User: What surface does this antibody Fv cover on its target, an XRE family transcriptional regulator from Alphaproteobacteria?

Target: MSGRGRLAWNLRLLRGARGLSQETLAVDAGVAAPYLSGIERGVRNPTVDVLDRLAGALGVEIDALLRAPDADDTPPMPLRAGRKPGRPRTPKAGYTG

Starting Fv: VH: QVQLVQSGAEVKKPGASVKVSCKASGYNSTLKNINWVRQAPGQGLEWMGWINFYNGKADYAQKVQGRVTMTADTSTSTAYMDLRSLRSDDTAVYYCARGGFSSRLFGMNVWGQGTTVTVSS VL: DIVMTQTPLSLSVTPGQPASISCKSSQSFVFGNAKLFFYWYLQKPGQPPQLLIYEASKRASGVPDRFSGSGSGTDFTLKISRVEAEDVGIYYCMQMAQIPYTFGQGTKVEIK

Here is the predicted structure of the unmutated complex.
């Protein structure tokens, strides 16, 4: 599995475990939502700094984004609006953690 | 090696608030989540929530939502858990804990020593 | 909330004998991959909990190979092939696949 393939897989996995939409994660990581969608489709080559922001927003270490799936892992499925956990969006103008 | 050191024991009356601190030694760790887990006497473990050091956002267990605020001070590598409107069933040991690298995903592999909070009338 | 139910709640074991603890979730974790966010913790007397198993079956650093985990979906098992005195304590399963994250009620393991 390529680096972009691993990244796409792990972002969907971790975002799902957090109950986050692509749009919410993109806002939290300070990236454009179409760009994140491209990463999750495996068609973008993000910088290490973008990976740092994504890992930070997900609450994981950066190596989680490049974890090799085990042979018996089930492919992740995106969580969509009808089943999200209801986490409030908190806009933080001028604030970065 | 990372260590988590918590503030000392607290005795409170019902209706008061308590703020427990959790200081991490080690990494440049704005990417790390600090979990808060409590344990009432003779009872099991209860996840209360976590604070993301990267962006200061927290997720809370619904049972404590509205009464708890979790914050992070990245300059001192310290997390805080502020529990308000205390009741006698908030008597517990409060632990902070953090996750590790990807093979553990969110698993809590470093734990503080615990802070005993006693709420008595 | 997902309820994690452990059985048995208490286990008294002759040293050197095997032990087995079951943990069952009240519902499927959403969209597979439950085992990737499934953990076992051990809390020895007077100590904070310590991570024992992650990803349902992988031993944390320093955990002896007499500990093994298995399972997927809603049913998970922790086995100790030969219980030793140092294994005394309360074992908790935990899911971190769906907020709020939840522990099982605990299984106390003690030596006869």
């Amino acid at each position: 599995m390529s680096g972009r393939g691993r990244l796409a897989w792990n972002l969907r996995l971790l975002r799902g475990a957090r109950g986050l939409s692509q749009e919410t994660l993109a806002v939290d990581a300070g990236v454009a939502a179409p760009y994140l969608s491209g990463i999750e489709r495996g068609v973008r080559n993000p910088t290490v700094d973008v990976l740092d922001r994504l890992a930070g927003a997900l609450g994981v270490e950066i190596d989680a984004l490049l974890r090799a799936p085990d042979a018996d892992d089930t492919p992740p499925m995106p969580l969509r609006a009808g089943r999200k956990p209801g986490r409030p969006r908190t806009p933080k103008a001028g604030y970065t953690g | 090696q990372v260590q988590l050191v918590q503030s000392g024991a607290e005795v409170k009356k019902p209706g008061a608030s308590v703020k427990v601190s959790c200081k991490a030694s080690g990494y440049n760790s704005t990417l790390k989540n600090i979990n808060w887990v409590r344990q009432a006497p003779g009872q099991g473990l209860e996840w209360m929530g976590w604070i993301n050091f990267y962006n200061g956002k927290a997720d809370y267990a619904q049972k404590v939502q509205g009464r708890v605020t979790m914050t992070a001070d990245t300059s001192t590598s310290t997390a805080y858990m502020d529990l308000r409107s205390l009741r006698s069933d908030d008597t517990a040991v409060y632990y902070c804990a953090r996750g590790g690298f990807s093979s553990r995903l969110f698993g809590m592999n470093v734990w503080g020593q615990g802070t005993t909070v006693t709420v008595s009338s | 909330d997902i309820v994690m139910t452990q059985t048995p709640l208490s286990l008294s074991v002759t040293p050197g004998q095997p032990a087995s603890i079951s943990c069952k979730s009240s519902q499927s974790f959403v969209f597979g991959n439950a085992k990737l966010f499934f953990y076992w913790y051990l809390q020895k007397p007077g100590q904070p909990p310590q991570l024992l198993i992650y990803e349902a079956s992988k031993r944390a650093s320093g955990v002896p190979d007499r500990f093994s985990g298995s399972g997927s979906g809603t049913d998970f098992t922790l086995k100790i092939s030969r219980v030793e005195a140092e294994d005394v304590g309360i074992y908790y399963c935990m899911q971190m696949a769906q907020i709020p994250y939840t522990f099982g009620q605990g299984t106390k393991v003690e030596i006869k």

Model: It covers a helical patch around target Leu13, Leu14, Ala17 and Arg18, the stretch from Arg53 to Asp63, and an acidic loop including Asp70. Numbering is sequential along each chain, not by an antibody scheme. All structures and binding outcomes here are computational estimates, not measurements.

User: Taking that Fv as the template, what does light-chain E55I do?

Model: Glu55 sits near target Asp70, a like charge. This candidate is far less likely to bind, by the model. No reliable pose emerges, so contacts cannot explain why removing an apparent repulsion hurts.

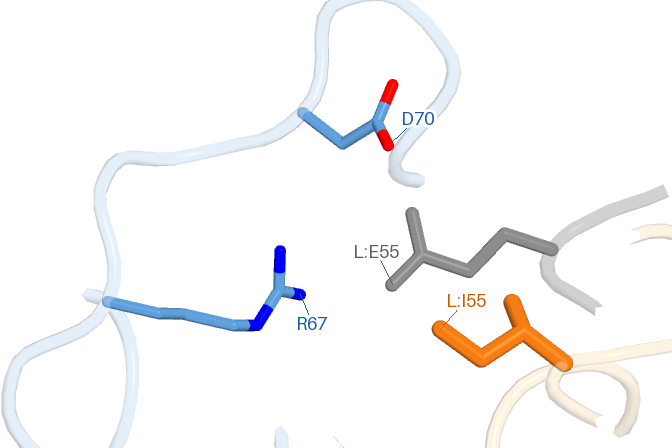
Light-chain E55I, with the old side chain gray, the new one orange, and target Arg67 and Asp70 blue. Each close-up shows one of several predicted models, with close polar atoms joined by dashes; the text goes by what most predictions agree on, which may be fewer bonds.

User: And heavy-chain K32D?

Model: Lys32 lies against target Glu61 in a salt bridge. The model makes binding far less likely and settles on no dependable pose. Aspartate probably loses lysine's reach and repels Glu61.

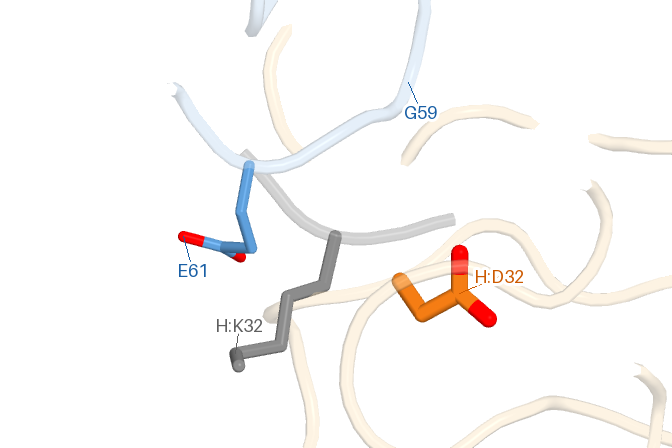
Heavy-chain K32D with target Gly59 and Glu61.

User: What about light-chain I99L?

Model: Ile99 grazes target Arg18. Predicted binding becomes more likely, making this the template. Leucine brushes both Ala17 and Arg18, while packing on target Gly59 and Thr74 is lost elsewhere. Its different branching may fit better, though the contacts hardly explain the gain.

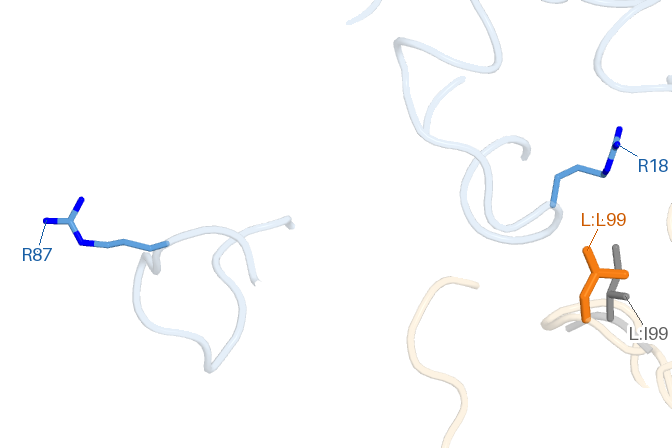
Light-chain I99L with target Arg18 and Arg87.

User: Light-chain Y101P?

Model: Tyr101 hydrogen-bonds to the backbone of target Ala17. By the model, this candidate is less likely to bind. Proline makes no lasting contact and the pose moves, plausibly because that bond is gone.

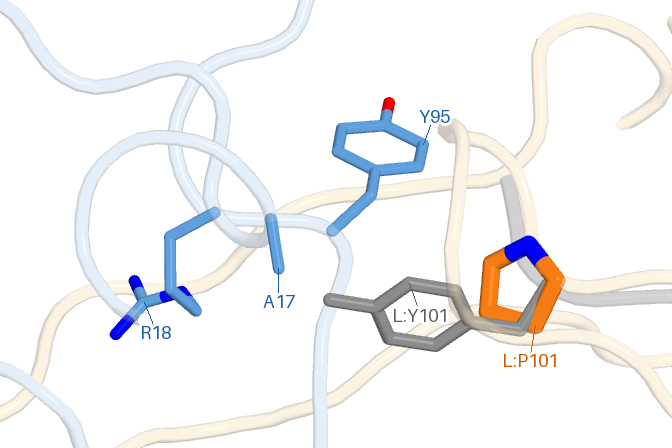
Light-chain Y101P with target Ala17, Arg18 and Tyr95.

User: How does heavy-chain W50L fare?

Model: Trp50 rests against target Arg18. The replacement lowers the predicted likelihood of binding. Leucine has no stable contact, the pose changes, and heavy-chain Phe106 leaves target Leu14, Arg18 and Val60. That indirect loss may be the main cost.

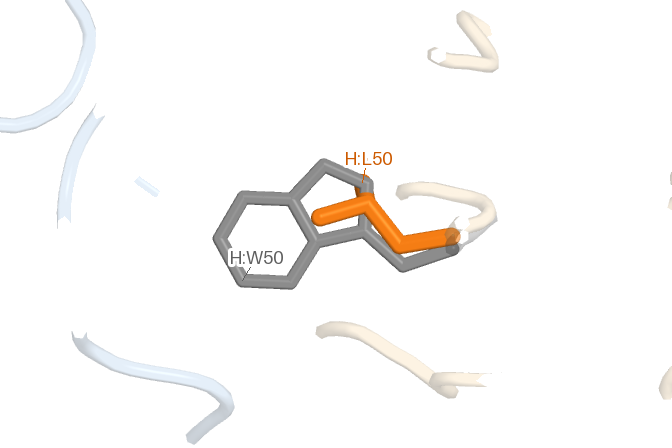
Heavy-chain W50L, with the old binder laid onto the new pose and no target residue near enough to draw.

User: Heavy-chain K57Y?

Model: Lys57 forms a salt bridge with target Asp28. The model finds binding about as likely, so the template stays. Tyrosine meets target Arg89, and new contacts elsewhere with target Arg87 and Thr96 may help offset the lost bridge.

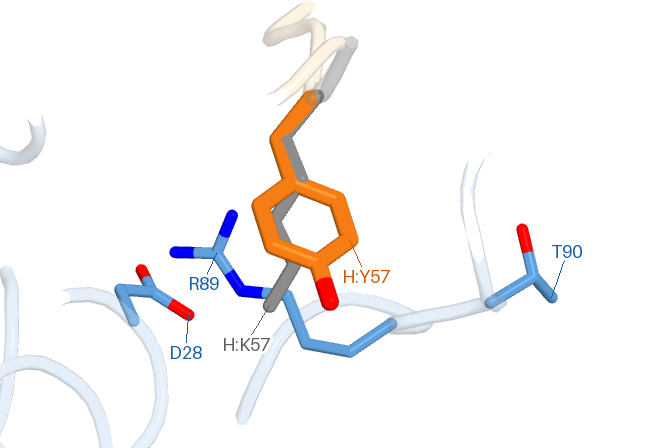
Heavy-chain K57Y with target Asp28, Arg89 and Thr90, the old binder overlaid on the new pose.

User: What happens with light-chain A97H?

Model: Ala97 lightly touches target Gly16 and Ala17. Binding is far less likely in the prediction. Histidine only skims Ala17, and in the altered pose heavy-chain Asn52 and Tyr54 lose target Ala57. The ring is probably too bulky here.

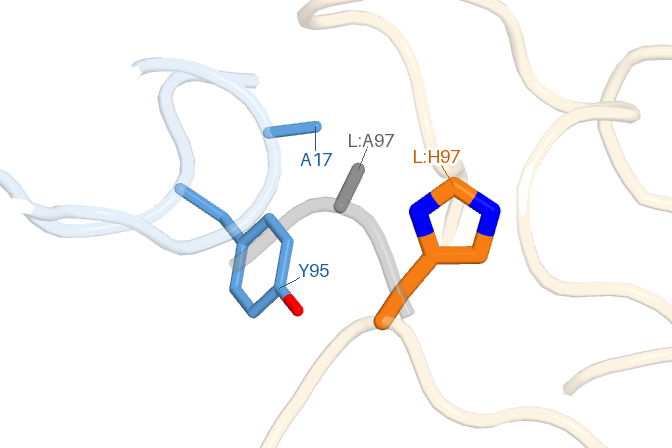
Light-chain A97H with target Ala17 and Tyr95.

User: And heavy-chain W50V, G100D and N109D together?

Model: Trp50 contacts target Arg18, Gly100 grazes target Glu61, and Asn109 has no regular partner. This candidate is more likely to bind, by the model, and becomes the template. None of the new residues holds a contact, and heavy-chain Asp59 loses its salt bridge to Arg18. The contacts leave the gain unexplained, and no single replacement can take credit.

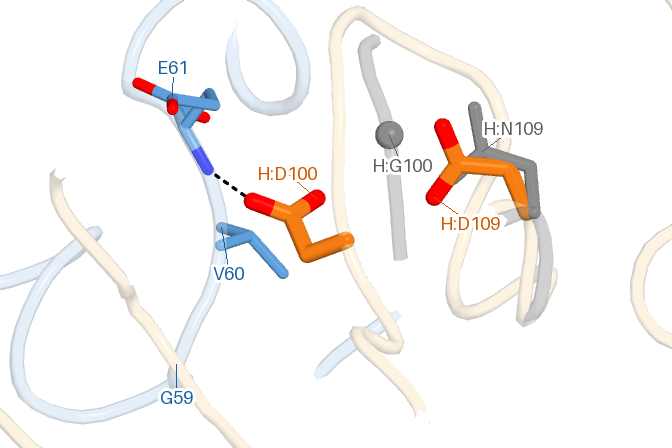
Heavy-chain G100D and N109D with target Gly59, Val60 and Glu61, the old binder overlaid on the new pose.

User: Light-chain K58Q?

Model: Lys58 pairs with target Asp70 while lying near the positive Arg67. The model rates this less likely to bind. Glutamine engages neither, and light-chain Asn33 and Leu36 lose contacts too, suggesting that the salt bridge outweighs the repulsion.

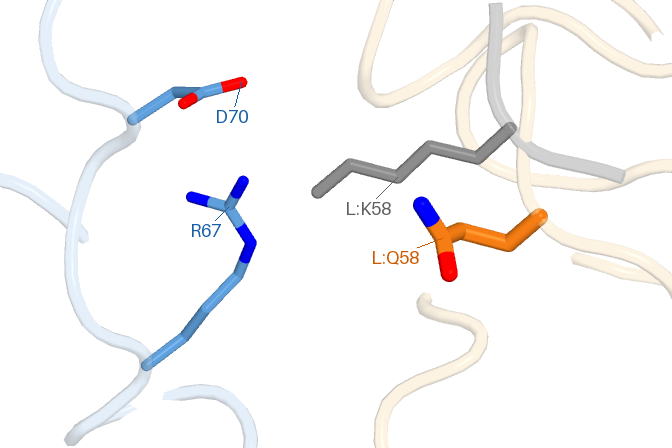
Light-chain K58Q with target Arg67 and Asp70.

User: What about light-chain F37G?

Model: Phe37 covers target Leu13, Leu14 and Ala17. The computed likelihood of binding falls sharply. Glycine loses these contacts and the binder moves, presumably because nothing replaces the ring on this hydrophobic patch.

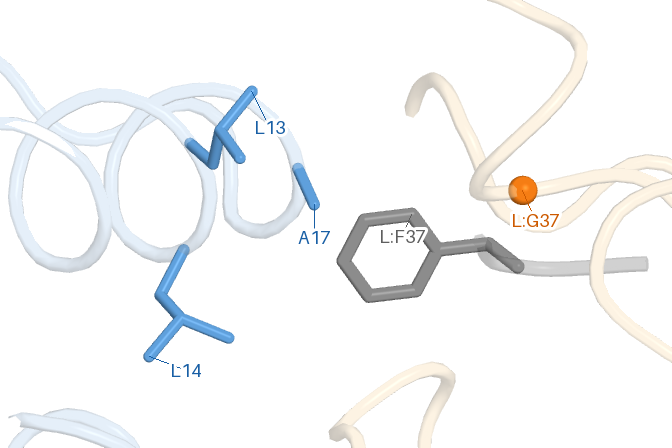
Light-chain F37G with target Leu13, Leu14 and Ala17.

User: Heavy-chain K32H?

Model: In this template, Lys32 lies along target Gly59 and Glu61. The candidate is predicted to be far less likely to bind, with no trustworthy pose. Like aspartate, histidine may lack the length, flexibility and dependable positive charge that suit this spot.

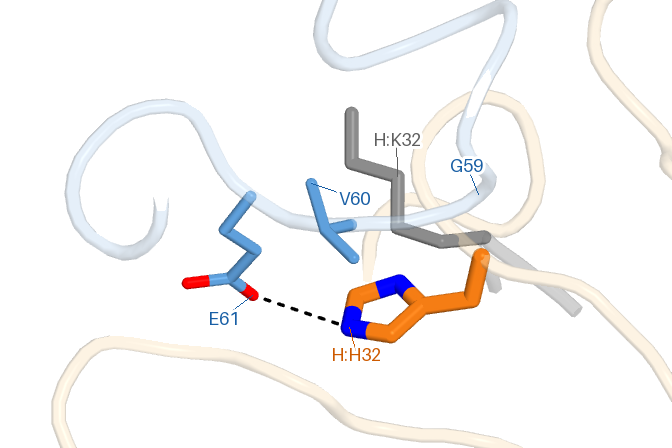
Heavy-chain K32H with target Gly59, Val60 and Glu61.

User: How about heavy-chain N55Y?

Model: Asn55 just reaches target Asp28 and Ala57. By the model, binding becomes far less likely. Tyrosine presses on both and hydrogen-bonds to the Asp28 backbone, but the pose changes and heavy-chain Tyr54 loses Ala57. The added bulk may displace a better arrangement.

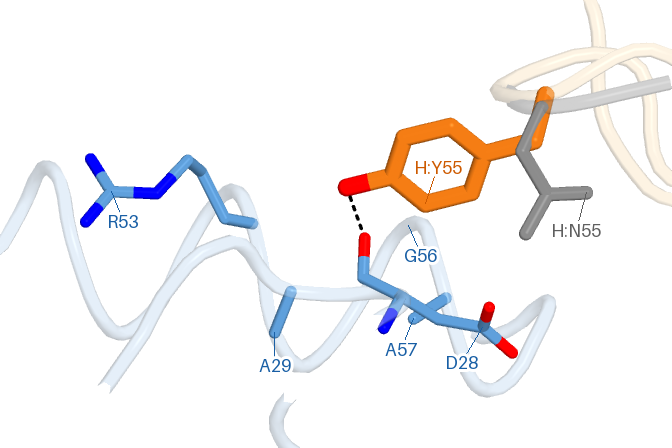
Heavy-chain N55Y with target residues including Asp28, Gly56 and Ala57.

User: Heavy-chain F106D?

Model: Phe106 nestles among target Leu14, Ala17, Arg18 and Val60. This one is far less likely to bind, according to the model. Aspartate gains a salt bridge to Arg18, which apparently cannot repay the lost hydrophobic packing.

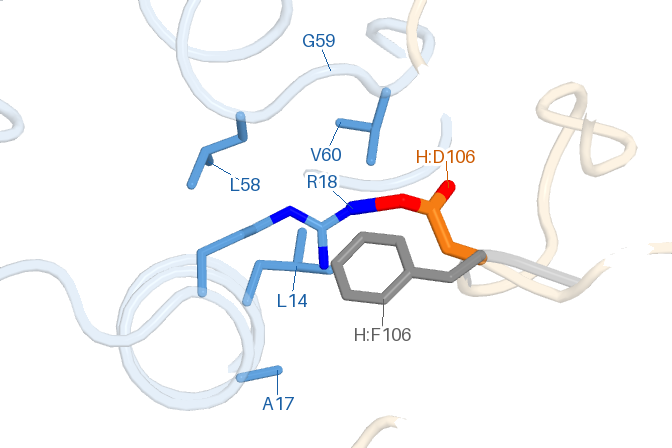
Heavy-chain F106D with target residues including Leu14, Ala17, Arg18 and Val60.

User: What of heavy-chain K32M and Y54S with light-chain N33T?

Model: Lys32 contacts target Gly59 and Glu61, Tyr54 covers target Arg53, Gly56 and Ala57, and Asn33 meets target Leu13. The model judges the combination less likely to bind. Methionine keeps no firm contact, serine grazes Gly56, and threonine brushes Leu13 and Asp73. The pose also moves, breaking light-chain Lys58's salt bridge. Reduced packing is a plausible cause, but the replacements' effects cannot be separated.

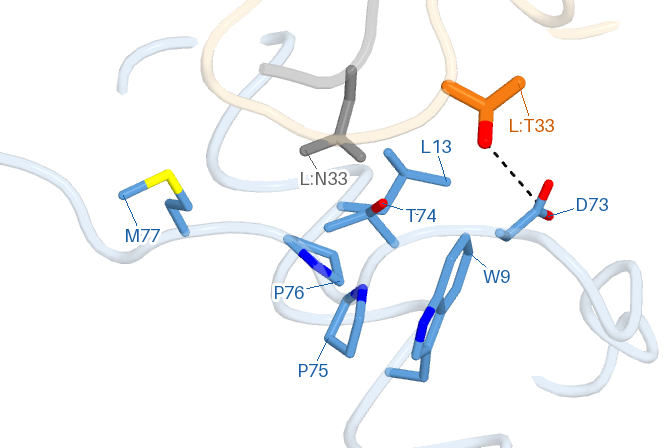
Light-chain N33T with target residues including Leu13, Asp73 and Thr74.

User: Light-chain Y101F?

Model: Tyr101 now hydrogen-bonds to target Arg18 as well as the Ala17 backbone. Binding comes out far less likely in the model. Phenylalanine holds no contact and the binder repositions. Since only the hydroxyl is removed, its bonds probably anchor this residue, consistent with the proline result.

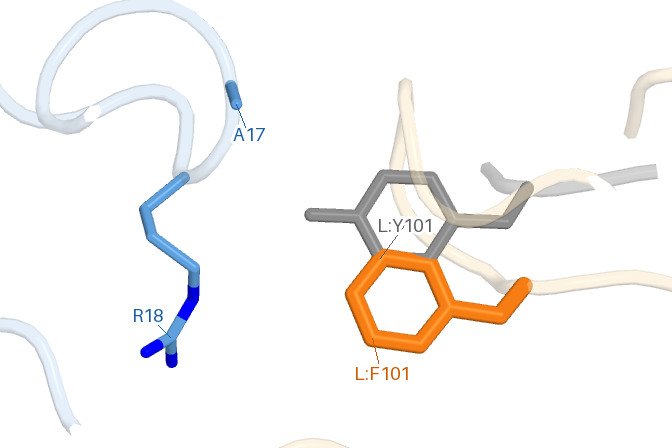
Light-chain Y101F with target Ala17 and Arg18.

User: And heavy-chain D100Y?

Model: Asp100 has no consistent target contact. The model finds this candidate more likely to bind, so it becomes the template. Tyrosine lies against target Glu61 in an adjusted pose, probably helping by adding surface and removing a negative charge near that glutamate.

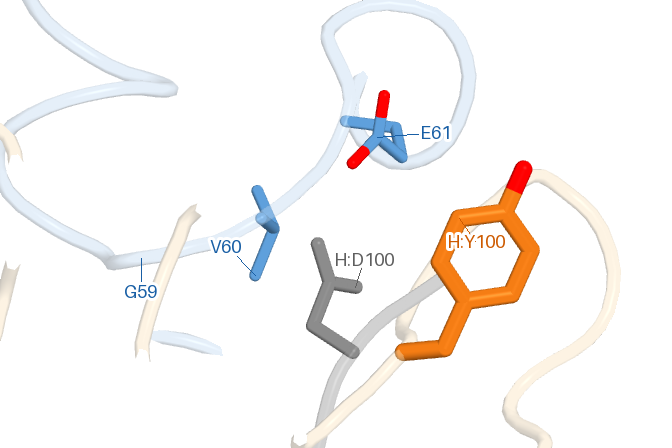
Heavy-chain D100Y with target Gly59, Val60 and Glu61.

User: Which candidate ranks highest overall?

Model: The one carrying light-chain I99L and heavy-chain W50V, G100Y and N109D relative to the start. By the model, it is far more likely to bind than the starting Fv.

Its sequence: VH: QVQLVQSGAEVKKPGASVKVSCKASGYNSTLKNINWVRQAPGQGLEWMGVINFYNGKADYAQKVQGRVTMTADTSTSTAYMDLRSLRSDDTAVYYCARGYFSSRLFGMDVWGQGTTVTVSS VL: DIVMTQTPLSLSVTPGQPASISCKSSQSFVFGNAKLFFYWYLQKPGQPPQLLIYEASKRASGVPDRFSGSGSGTDFTLKISRVEAEDVGIYYCMQMAQLPYTFGQGTKVEIK

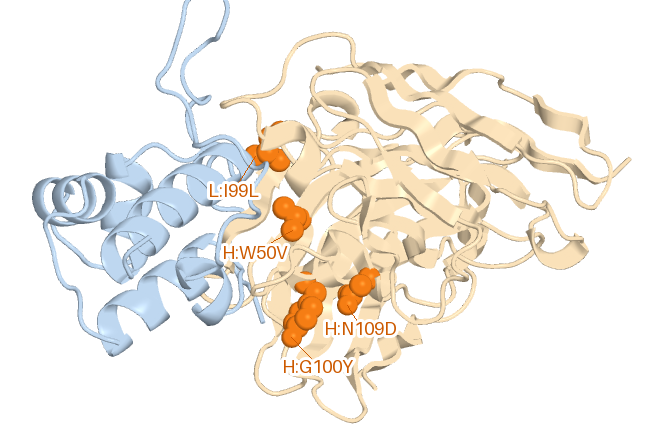
The whole final complex, with the target pale blue, the binder pale orange, and side chains that differ from the start as orange spheres.

User: What does this target want from a binder?

Model: On the target's Leu13 to Arg18 helix, the predictions favor a hydrophobic ring at light-chain 37, tyrosine with its hydroxyl at light-chain 101, leucine over isoleucine at light-chain 99, and a small residue at light-chain 97. Around target Glu61, they favor lysine at heavy-chain 32 and tyrosine at heavy-chain 100. Near target Asp70, they favor light-chain Lys58 and, despite its charge, Glu55.

Heavy-chain Asn52 and Tyr54 hold target Gly56 and Ala57, though neither is varied alone, while heavy-chain 57 accepts lysine or tyrosine. Phenylalanine is preferred to aspartate at heavy-chain 106, although in the final pose heavy-chain Phe101 covers target Arg18 and Val60 instead.

The predictions argue against bulky rings at heavy-chain 55 or light-chain 97, against trading hydrophobic packing for a salt bridge, and against judging a replacement by its own new contacts when the whole pose can move.